Ranking nanobody variants against a DUF6678 family protein

The target was a DUF6678 family protein from Flavobacteriaceae, with the sequence: MNRSKAIIEEIKDLYRNIDASQLSEAAAYRYLTQHDPDIVQYKEKIVKIVQERGLGSYMNTTKWLKLQKAMAKLPFEPAYLEKLITDKEFRYANVVTKNNTSLGNWAPYYMEGMPLFFAIEYLVIIPRYVSYVGRLVKGKTKDISKEIEEVMKINNIPFEKDAQDNFVVFGYK

The starting nanobody was: QLQLVESGGGLVQAGGSMRLSCAASRNIRKFRVGWHRQAPGKQRELVAKILGDPTDYADSVKGRFTISRDNTKNTVYLQMNSLKVEDTAVYYCAARRFGLPEEYWGQGTQVTVSS

Predicted complex (target, then binder):
Amino acid sequence: MNRSKAIIEEIKDLYRNIDASQLSEAAAYRYLTQHDPDIVQYKEKIVKIVQERGLGSYMNTTKWLKLQKAMAKLPFEPAYLEKLITDKEFRYANVVTKNNTSLGNWAPYYMEGMPLFFAIEYLVIIPRYVSYVGRLVKGKTKDISKEIEEVMKINNIPFEKDAQDNFVVFGYK
Amino acid sequence: QLQLVESGGGLVQAGGSMRLSCAASRNIRKFRVGWHRQAPGKQRELVAKILGDPTDYADSVKGRFTISRDNTKNTVYLQMNSLKVEDTAVYYCAARRFGLPEEYWGQGTQVTVSS
């Protein structure tokens, strides 16, 4: 992605304080979220809201990374809708997902993909994708629910199903 | 916290040129910075963004406007050439730290293009 070049250069600046070749991706994430002043300030806001709402944590950095990597390896990258801790309400409550035509961006936050993990209240992952070959050829619905369930079980990621048979993964509940 | 201050606006004749500046109160290397404009009675529209390379020029300004940045001065510029009356608007600078939702806005600077 052409936009990611500048973001990657900014991450390289952070890595010059650490030997990046020896960091796990989880350790790099923890370093960034502990030492980048803007991210630290944002995290402090999130922690305060979580405490005020009395929420429990259901995910950690390792589980989010495993989910992120696994989603990128599926037959297609499923679309998702997020609720952040800072959101007053779920913005997508009225979205009908039965005939979803969108794919998801599961790249890291610094490549403008997923939100910062600590800010995710929950994700709604849409296992269906309708593709179209041409204007006169009806698209086929692909459903990777089975593959997603296997990812969740193998990685010990708790989830629920919603009324539209989407996967709901809670960062906090 | 980030403060943005626009400057360089004013009155210019059609066909002329003008350069806007957006001065930031701190280093903006990790920020996406953009210019927006709002003409009277119109909704605010994106003009251009920069996050390394310039991106997302509005179709109406392509080839005429150029966004650039000088990180040593914490400043982003909008060079506006071949100005048209329809470019008349308040121009706003906006910035967002990549990965974070908070967006910071300047106060705006008026650009008026006379025929």
């Amino acid at each position: 992605m052409n936009r990611s070049k500048a973001i990657i250069e900014e991450i390289k600046d952070l890595y010059r304080n650490i030997d990046a070749s020896q960091l796990s991706e989880a350790a790099a994430y923890r370093y960034l979220t502990q030492h980048d002043p803007d991210i630290v300030q944002y995290k402090e806001k999130i922690v305060k809201i979580v405490q005020e709402r009395g929420l429990g944590s259901y995910m950690n950095t390792t589980k989010w990374l495993k989910l992120q990597k696994a989603m990128a390896k599926l037959p297609f990258e499923p679309a998702y809708l997020e609720k952040l801790i800072t959101d007053k309400e779920f913005r997508y409550a009225n979205v009908v997902t039965k005939n979803n035509t969108s794919l998801g961006n599961w790249a890291p936050y610094y490549m403008e993909g997923m939100p910062l993990f600590f800010a995710i209240e929950y994700l709604v992952i849409i296992p269906r994708y309708v593709s179209y070959v041409g204007r006169l050829v009806k698209g086929k619905t692909k459903d990777i629910s089975k593959e997603i369930e296997e990812v969740m079980k193998i990685n010990n990621i708790p989830f629920e199903k919603d009324a539209q048979d989407n996967f709901v993964v809670f960062g906090y509940k | 916290q980030l403060q943005l201050v626009e400057s360089g606006g004013g009155l210019v004749q059609a066909g002329g040129s003008m350069r806007l500046s957006c001065a930031a109160s701190r280093n903006i290397r990790k920020f996406r910075v953009g210019w927006h404009r709002q003409a009277p009675g119109k909704q605010r529209e994106l003009v251009a963004k920069i996050l390394g390379d310039p991106t997302d020029y509005a179709d109406s300004v392509k080839g005429r406007f150029t966004i650039s940045r000088d990180n040593t001065k914490n400043t982003v510029y909008l060079q506006m050439n071949s100005l048209k009356v329809e470019d008349t608007a308040v121009y706003y600078c906006a910035a967002r730290r990549f990965g974070l939702p908070e967006e910071y806005w300047g106060q705006g600077t008026q650009v008026t293009v006379s025929s």

Every structure and effect described here was predicted by computer, with nothing measured in a laboratory.

The first step made K30->F in the nanobody's CDR1, and predicted binding was reduced. The lysine had formed a salt bridge with target D36, which phenylalanine cannot do. Losing that charge pair was a plausible cause, although the variant could not be placed reliably on the target. The starting design remained the current lead.

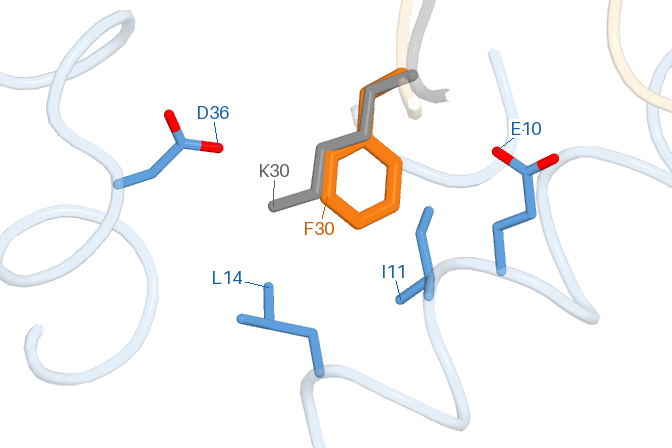
K30->F is shown with target E10, I11, L14 and D36, with the old side chain gray, the new one orange and the target's residues blue. Dashes in these pictures mark polar contacts in a single prediction; a bond that most other predictions lack is treated as absent in the text.

Next came R29->H + T55->W, in CDR1 and CDR2, which left predicted binding essentially unchanged. The arginine had paired with target D13 but also lay near the like-charged target R16, while histidine only grazed D13, so an attraction and a repulsion may have disappeared together. The threonine had merely brushed target R3, and tryptophan found no lasting partner. Neither mutation was kept.

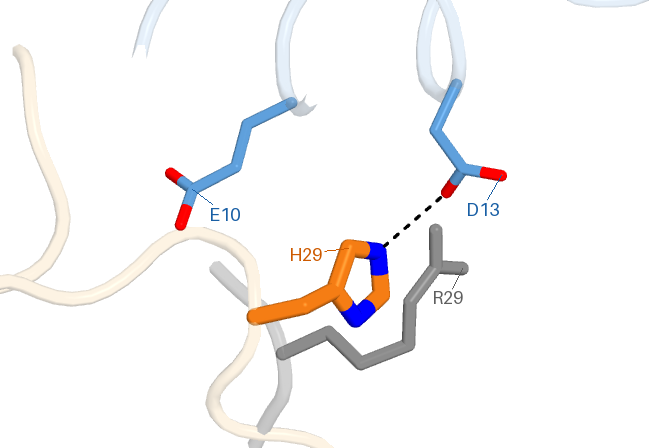
R29->H is shown with target E10 and D13.

With R97->Y in CDR3, the design ranked higher. Arginine had made salt bridges with target D36 and D38 and rested against D38. Tyrosine lay against both and formed a hydrogen bond to D36, suggesting that a ring with a polar tip suited this acidic patch better than a positive charge at this position. The variant became the current lead.

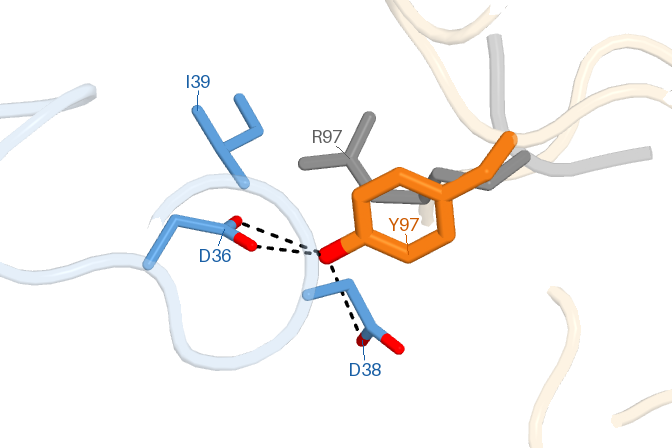
R97->Y appears with target D36, D38 and I39.

R29->W in CDR1 was expected to hurt binding and was set aside. In the current lead, the arginine formed a salt bridge with target E10. Tryptophan instead pressed against target E10 and L14, and the nanobody shifted. Since histidine had been tolerated here, the large ring seemed a likelier problem than the missing charge alone.

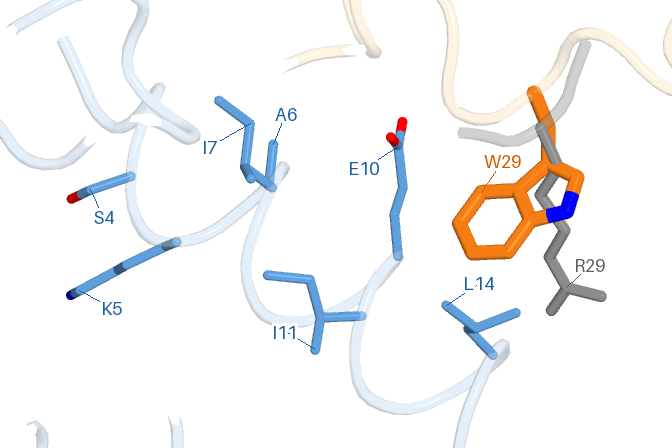
R29->W is drawn with target residues including I7, E10, I11 and L14.

The CDR2 mutation D53->A had a neutral predicted effect and was not retained. Neither aspartate nor alanine held a consistent contact with the target, which probably explained the indifference. The nanobody did move somewhat, bringing its R29 near the positive charge of target R16, but at no evident net cost.

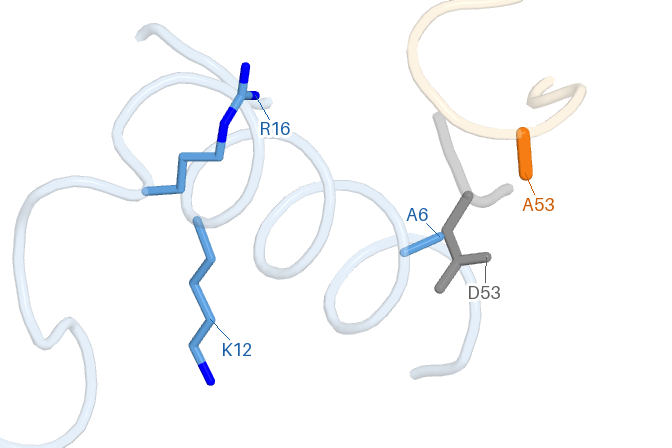
D53->A is shown with target A6, K12 and R16.

L51->F + G52->V, also in CDR2, was predicted to boost binding. Leucine had rested on target E112, whereas phenylalanine met target I7. Glycine had made no stable contact, but valine fitted against A6, I7 and E10 on a target helix. The pose adjusted, and nanobody R32 gained a hydrogen bond to the backbone of target Y110. Covering the helix's nonpolar surface probably helped, though neither mutation could be credited alone. Both entered the current lead.

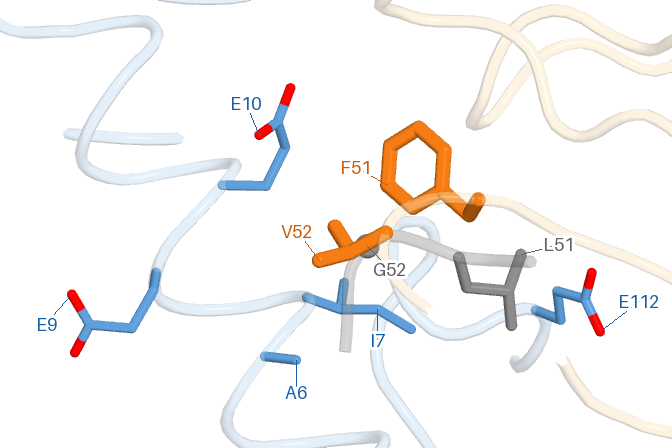
L51->F + G52->V appears with target A6, I7, E9, E10 and E112.

Combining V52->D in CDR2 with Y97->R in CDR3 greatly reduced predicted binding, so the current lead stood. In a shifted pose, aspartate left target I7 and E10 and hydrogen-bonded to the backbone of target K5 and A6. Arginine made salt bridges with target E10, D36 and D38 but lacked the tyrosine's packing against target D36 and I39. Nanobody R32 also lost its bond to target Y110. The new polar contacts apparently could not replace the earlier fit.

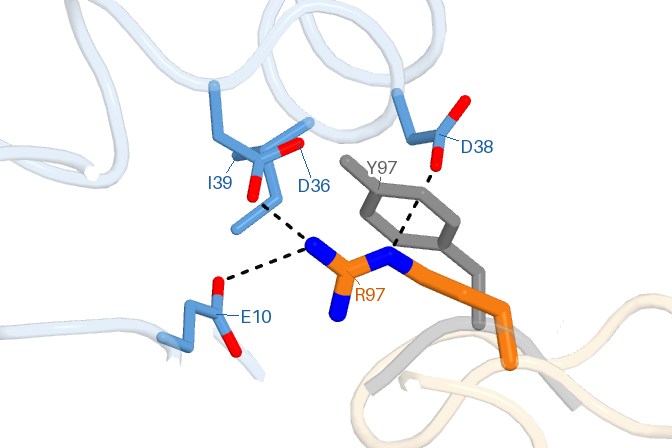
Y97->R is shown with target E10, D36, D38 and I39.

After F98->T in CDR3, the design ranked about level with the current lead. Phenylalanine had touched target L14, L32, Y109 and Y110, while the smaller threonine reached only the tyrosines. Changes elsewhere may have evened things out: nanobody F51 picked up target L14, and nanobody Y97 traded contact with target I39 for a hydrogen bond to D38, although nanobody K49 lost its salt bridge to target E112. The phenylalanine stayed.

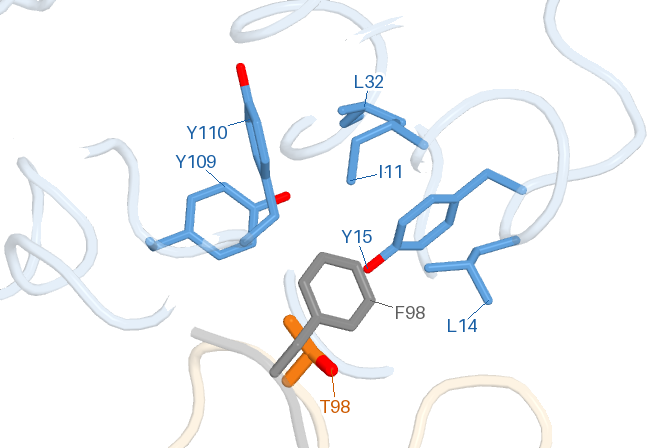
F98->T is drawn with target I11, L14, Y15, L32, Y109 and Y110.

Further along CDR3, P101->L had a strongly negative predicted effect and was discarded. Proline had sat against target Y42, but leucine made no persistent contact, and the nanobody adopted a different pose. Because proline restricts the backbone, it may have held the loop in shape as well as supplying a surface for the aromatic ring.

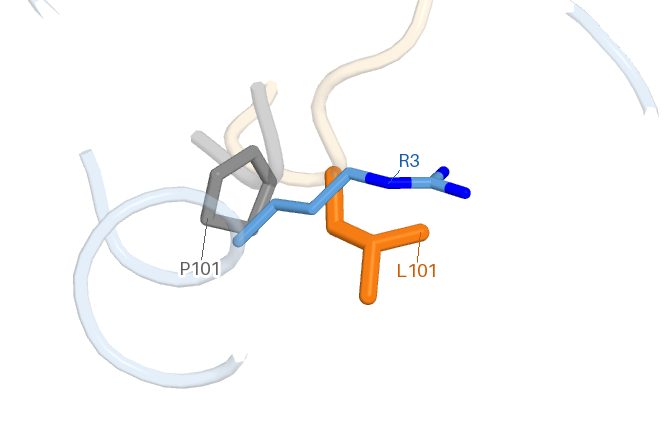
P101->L is shown with target R3, with the old nanobody superimposed on the new pose.

K30->Y + L100->W, spanning CDR1 and CDR3, ranked far lower and was dropped. The lysine had lain along target L14 and paired with D36, while the leucine had nestled against target D38 and Y42. No dependable pose emerged for the variant, so its contacts could not explain the result. Lost charge and added bulk were both possible causes.

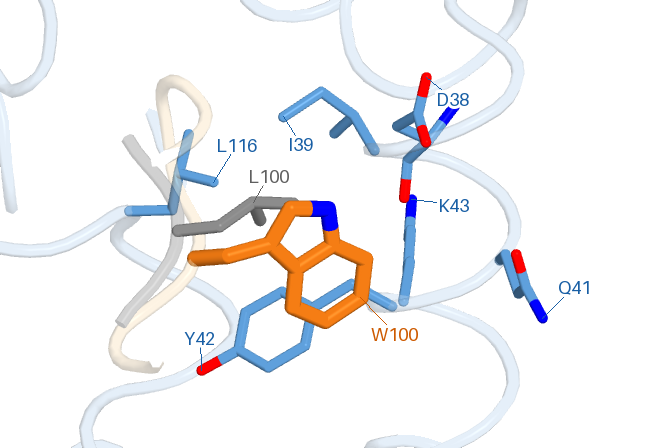
L100->W is overlaid on the earlier design's pose, with target residues including D38, I39 and Y42.

The step K30->L + V52->W was predicted to diminish binding, leaving the current lead in place. Leucine only skimmed target D36, where lysine had made a salt bridge, and the contact with target L14 was gone. Tryptophan did not maintain the valine's hold on target A6, I7 and E10. Either loss could have contributed.

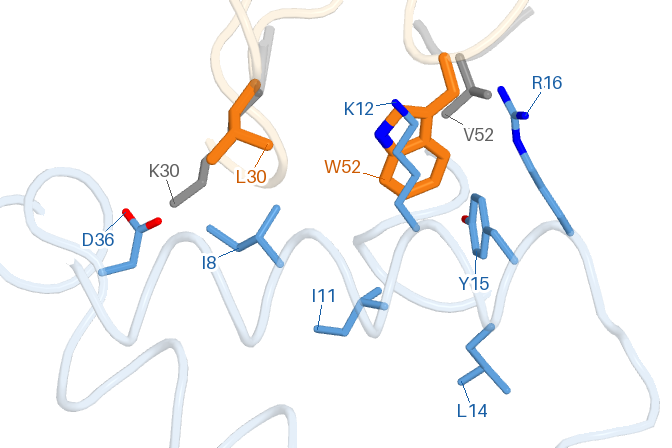
K30->L + V52->W appears with target residues including I11, L14, Y15 and D36.

For K30->Q + D56->W, predicted binding was sharply reduced, and neither mutation was carried forward. Glutamine still touched target L14 but offered target D36 a neutral hydrogen bond in place of a salt bridge. In CDR2, tryptophan removed the aspartate's like-charge approach to target E112 without establishing a contact of its own. The result was consistent with a need for charge at nanobody position 30, though the tryptophan might also have been costly.

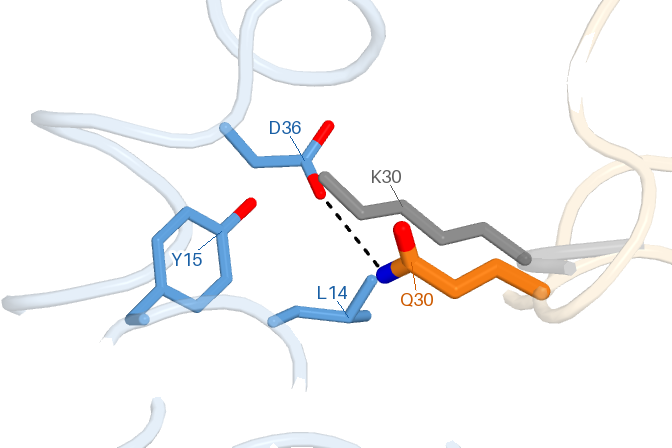
K30->Q is shown with target L14, Y15 and D36.

The CDR3 pair Y97->N + F98->V ranked lower and was not adopted. Asparagine hydrogen-bonded to target D38 but gave up the ring's contacts with target D36, D38 and I39. Valine kept target Y110 and met E112 while losing L14, L32 and Y109. Nanobody K30 gained a salt bridge to target D38, whereas nanobody R32 and K49 lost contacts around target Y110 and E112. As position 98 had tolerated threonine, removing the tyrosine was the likelier cause.

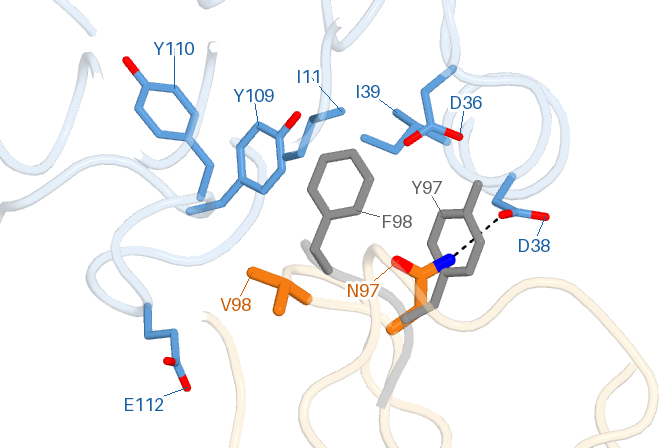
Y97->N + F98->V is drawn with target I11, D36, D38, I39, Y109, Y110 and E112.

Predicted binding was about the same with R29->K in CDR1. Arginine had paired with target E10 and leaned on L14, and lysine paired with target D13 instead. One acidic partner on this helix seemed to serve as well as another. The current lead kept its arginine.

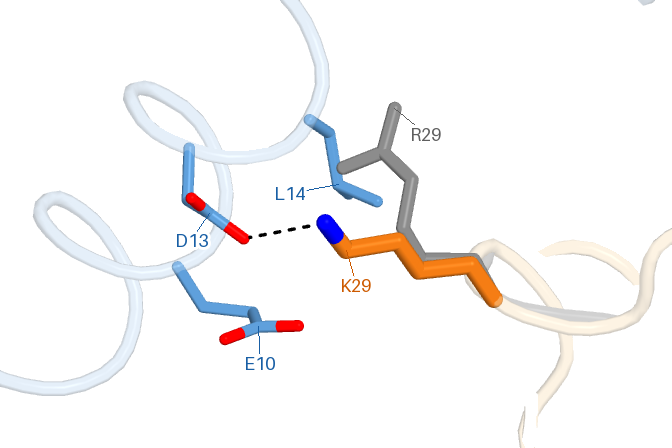
R29->K appears with target E10, D13 and L14.

K30->Y, made on its own, was expected to hurt binding badly and was rejected. Tyrosine stayed against target L14 and hydrogen-bonded to its backbone, but the salt bridge to target D36 vanished. The nanobody shifted, and its Y97 lost touch with target I39. Like the other replacements at this position, this one suggested that the lysine's charge pair was hard to substitute.

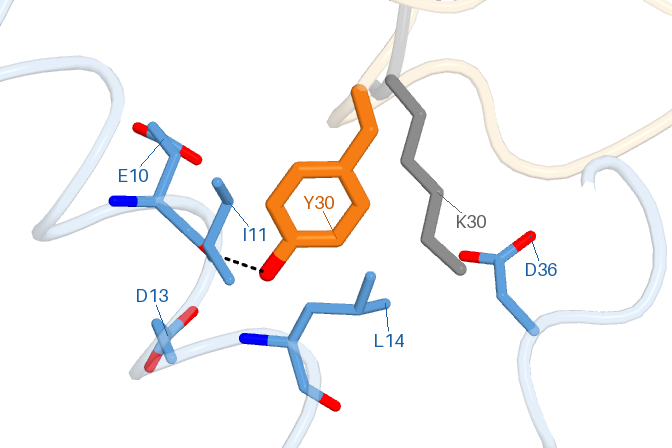
K30->Y is shown with target E10, I11, D13, L14 and D36.

Nearby in CDR1, R32->Y improved predicted binding. Arginine had hydrogen-bonded to the backbone of target Y110 and lain against target E112, forming a salt bridge with it. Tyrosine surrendered the salt bridge, kept the other contacts and added packing against Y110. That extra aromatic contact appeared to outweigh the lost charge, and the mutation joined the current lead.

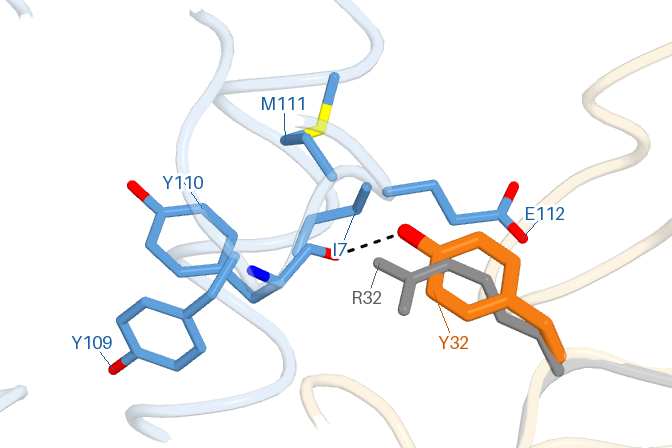
R32->Y is drawn with target I7, Y109, Y110, M111 and E112.

At the same position, Y32->S had a large negative predicted effect, so the tyrosine was retained. Serine hydrogen-bonded to target E112 but lost the backbone bond to target Y110 and the packing against both residues. It was probably too short to span a gap that arginine and tyrosine could cross. Nanobody R29 gained contact with target D13, and nanobody D56 was no longer near target E112, but these changes did not make up the difference.

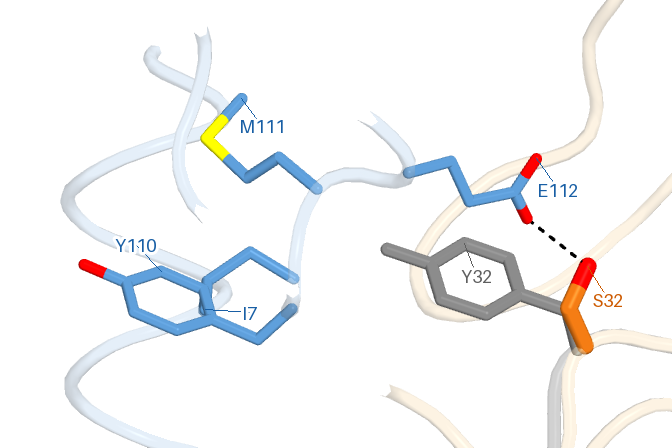
Y32->S appears with target I7, Y110, M111 and E112.

R26->H + F98->Y, in CDR1 and CDR3, was predicted to diminish binding markedly and was not kept. Histidine had no stable contact to replace the arginine's salt bridge with target D38. Phenylalanine had touched target L32, I39 and Y110, whereas tyrosine touched I39 and Y109, and nanobody V52 came away from target I7. The lost salt bridge, a hydroxyl in a largely nonpolar site, or both could have been responsible.

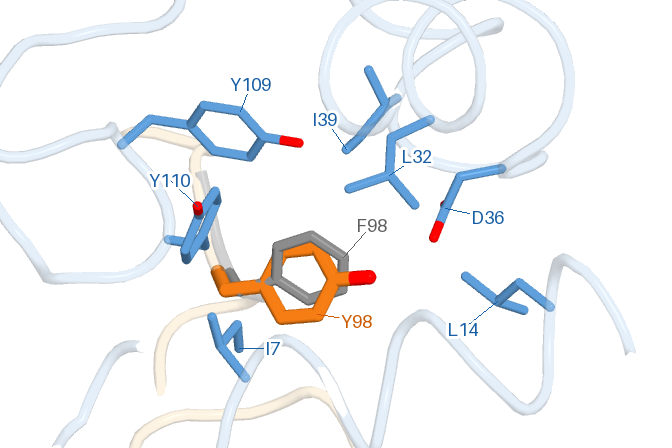
F98->Y is shown with target residues including L32, I39, Y109 and Y110.

The best design overall carried R32->Y + L51->F + G52->V + R97->Y and ranked far above the start, with a confidently predicted interface. Its sequence was: QLQLVESGGGLVQAGGSMRLSCAASRNIRKFYVGWHRQAPGKQRELVAKIFVDPTDYADSVKGRFTISRDNTKNTVYLQMNSLKVEDTAVYYCAARYFGLPEEYWGQGTQVTVSS

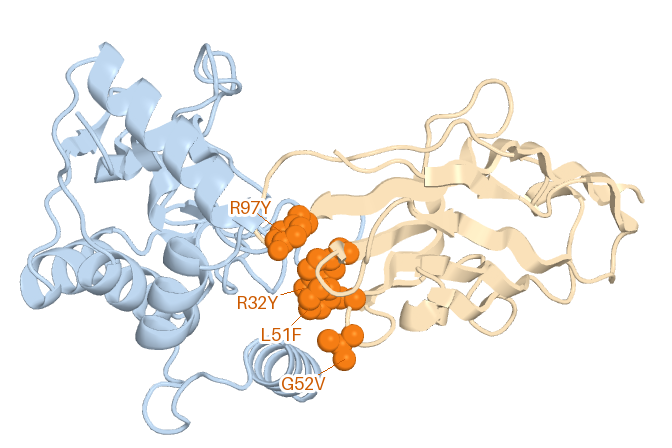
The whole final complex is shown with the target pale blue, the nanobody pale orange and the side chains that differ from the start as orange spheres.

Against this target, the predictions favored close packing combined with well-placed positive charges. At the acidic patch of target D36 and D38, they preferred lysine at nanobody position 30 and tyrosine at 97, with nanobody R26 supplying another salt bridge. At the target loop bearing Y110 and E112, they preferred tyrosine at nanobody position 32, while nanobody K49 and R96 paired with the glutamate. Nonpolar side chains covered much of the rest: nanobody F51 and V52, favored as a pair, met the helix around target I7, and nanobody L100 and P101 met target Y42.

There was more freedom at nanobody position 29, which accepted lysine or histidine but not tryptophan, and at positions 53, 55 and 98, which tolerated alanine, tryptophan and threonine respectively. The predictions argued most directly against replacing nanobody K30 or P101, or shrinking Y32 to serine. Aspartate or tryptophan at nanobody position 52, tryptophan at 56 or 100, and histidine at 26 also warranted caution, although each was tested only alongside another mutation.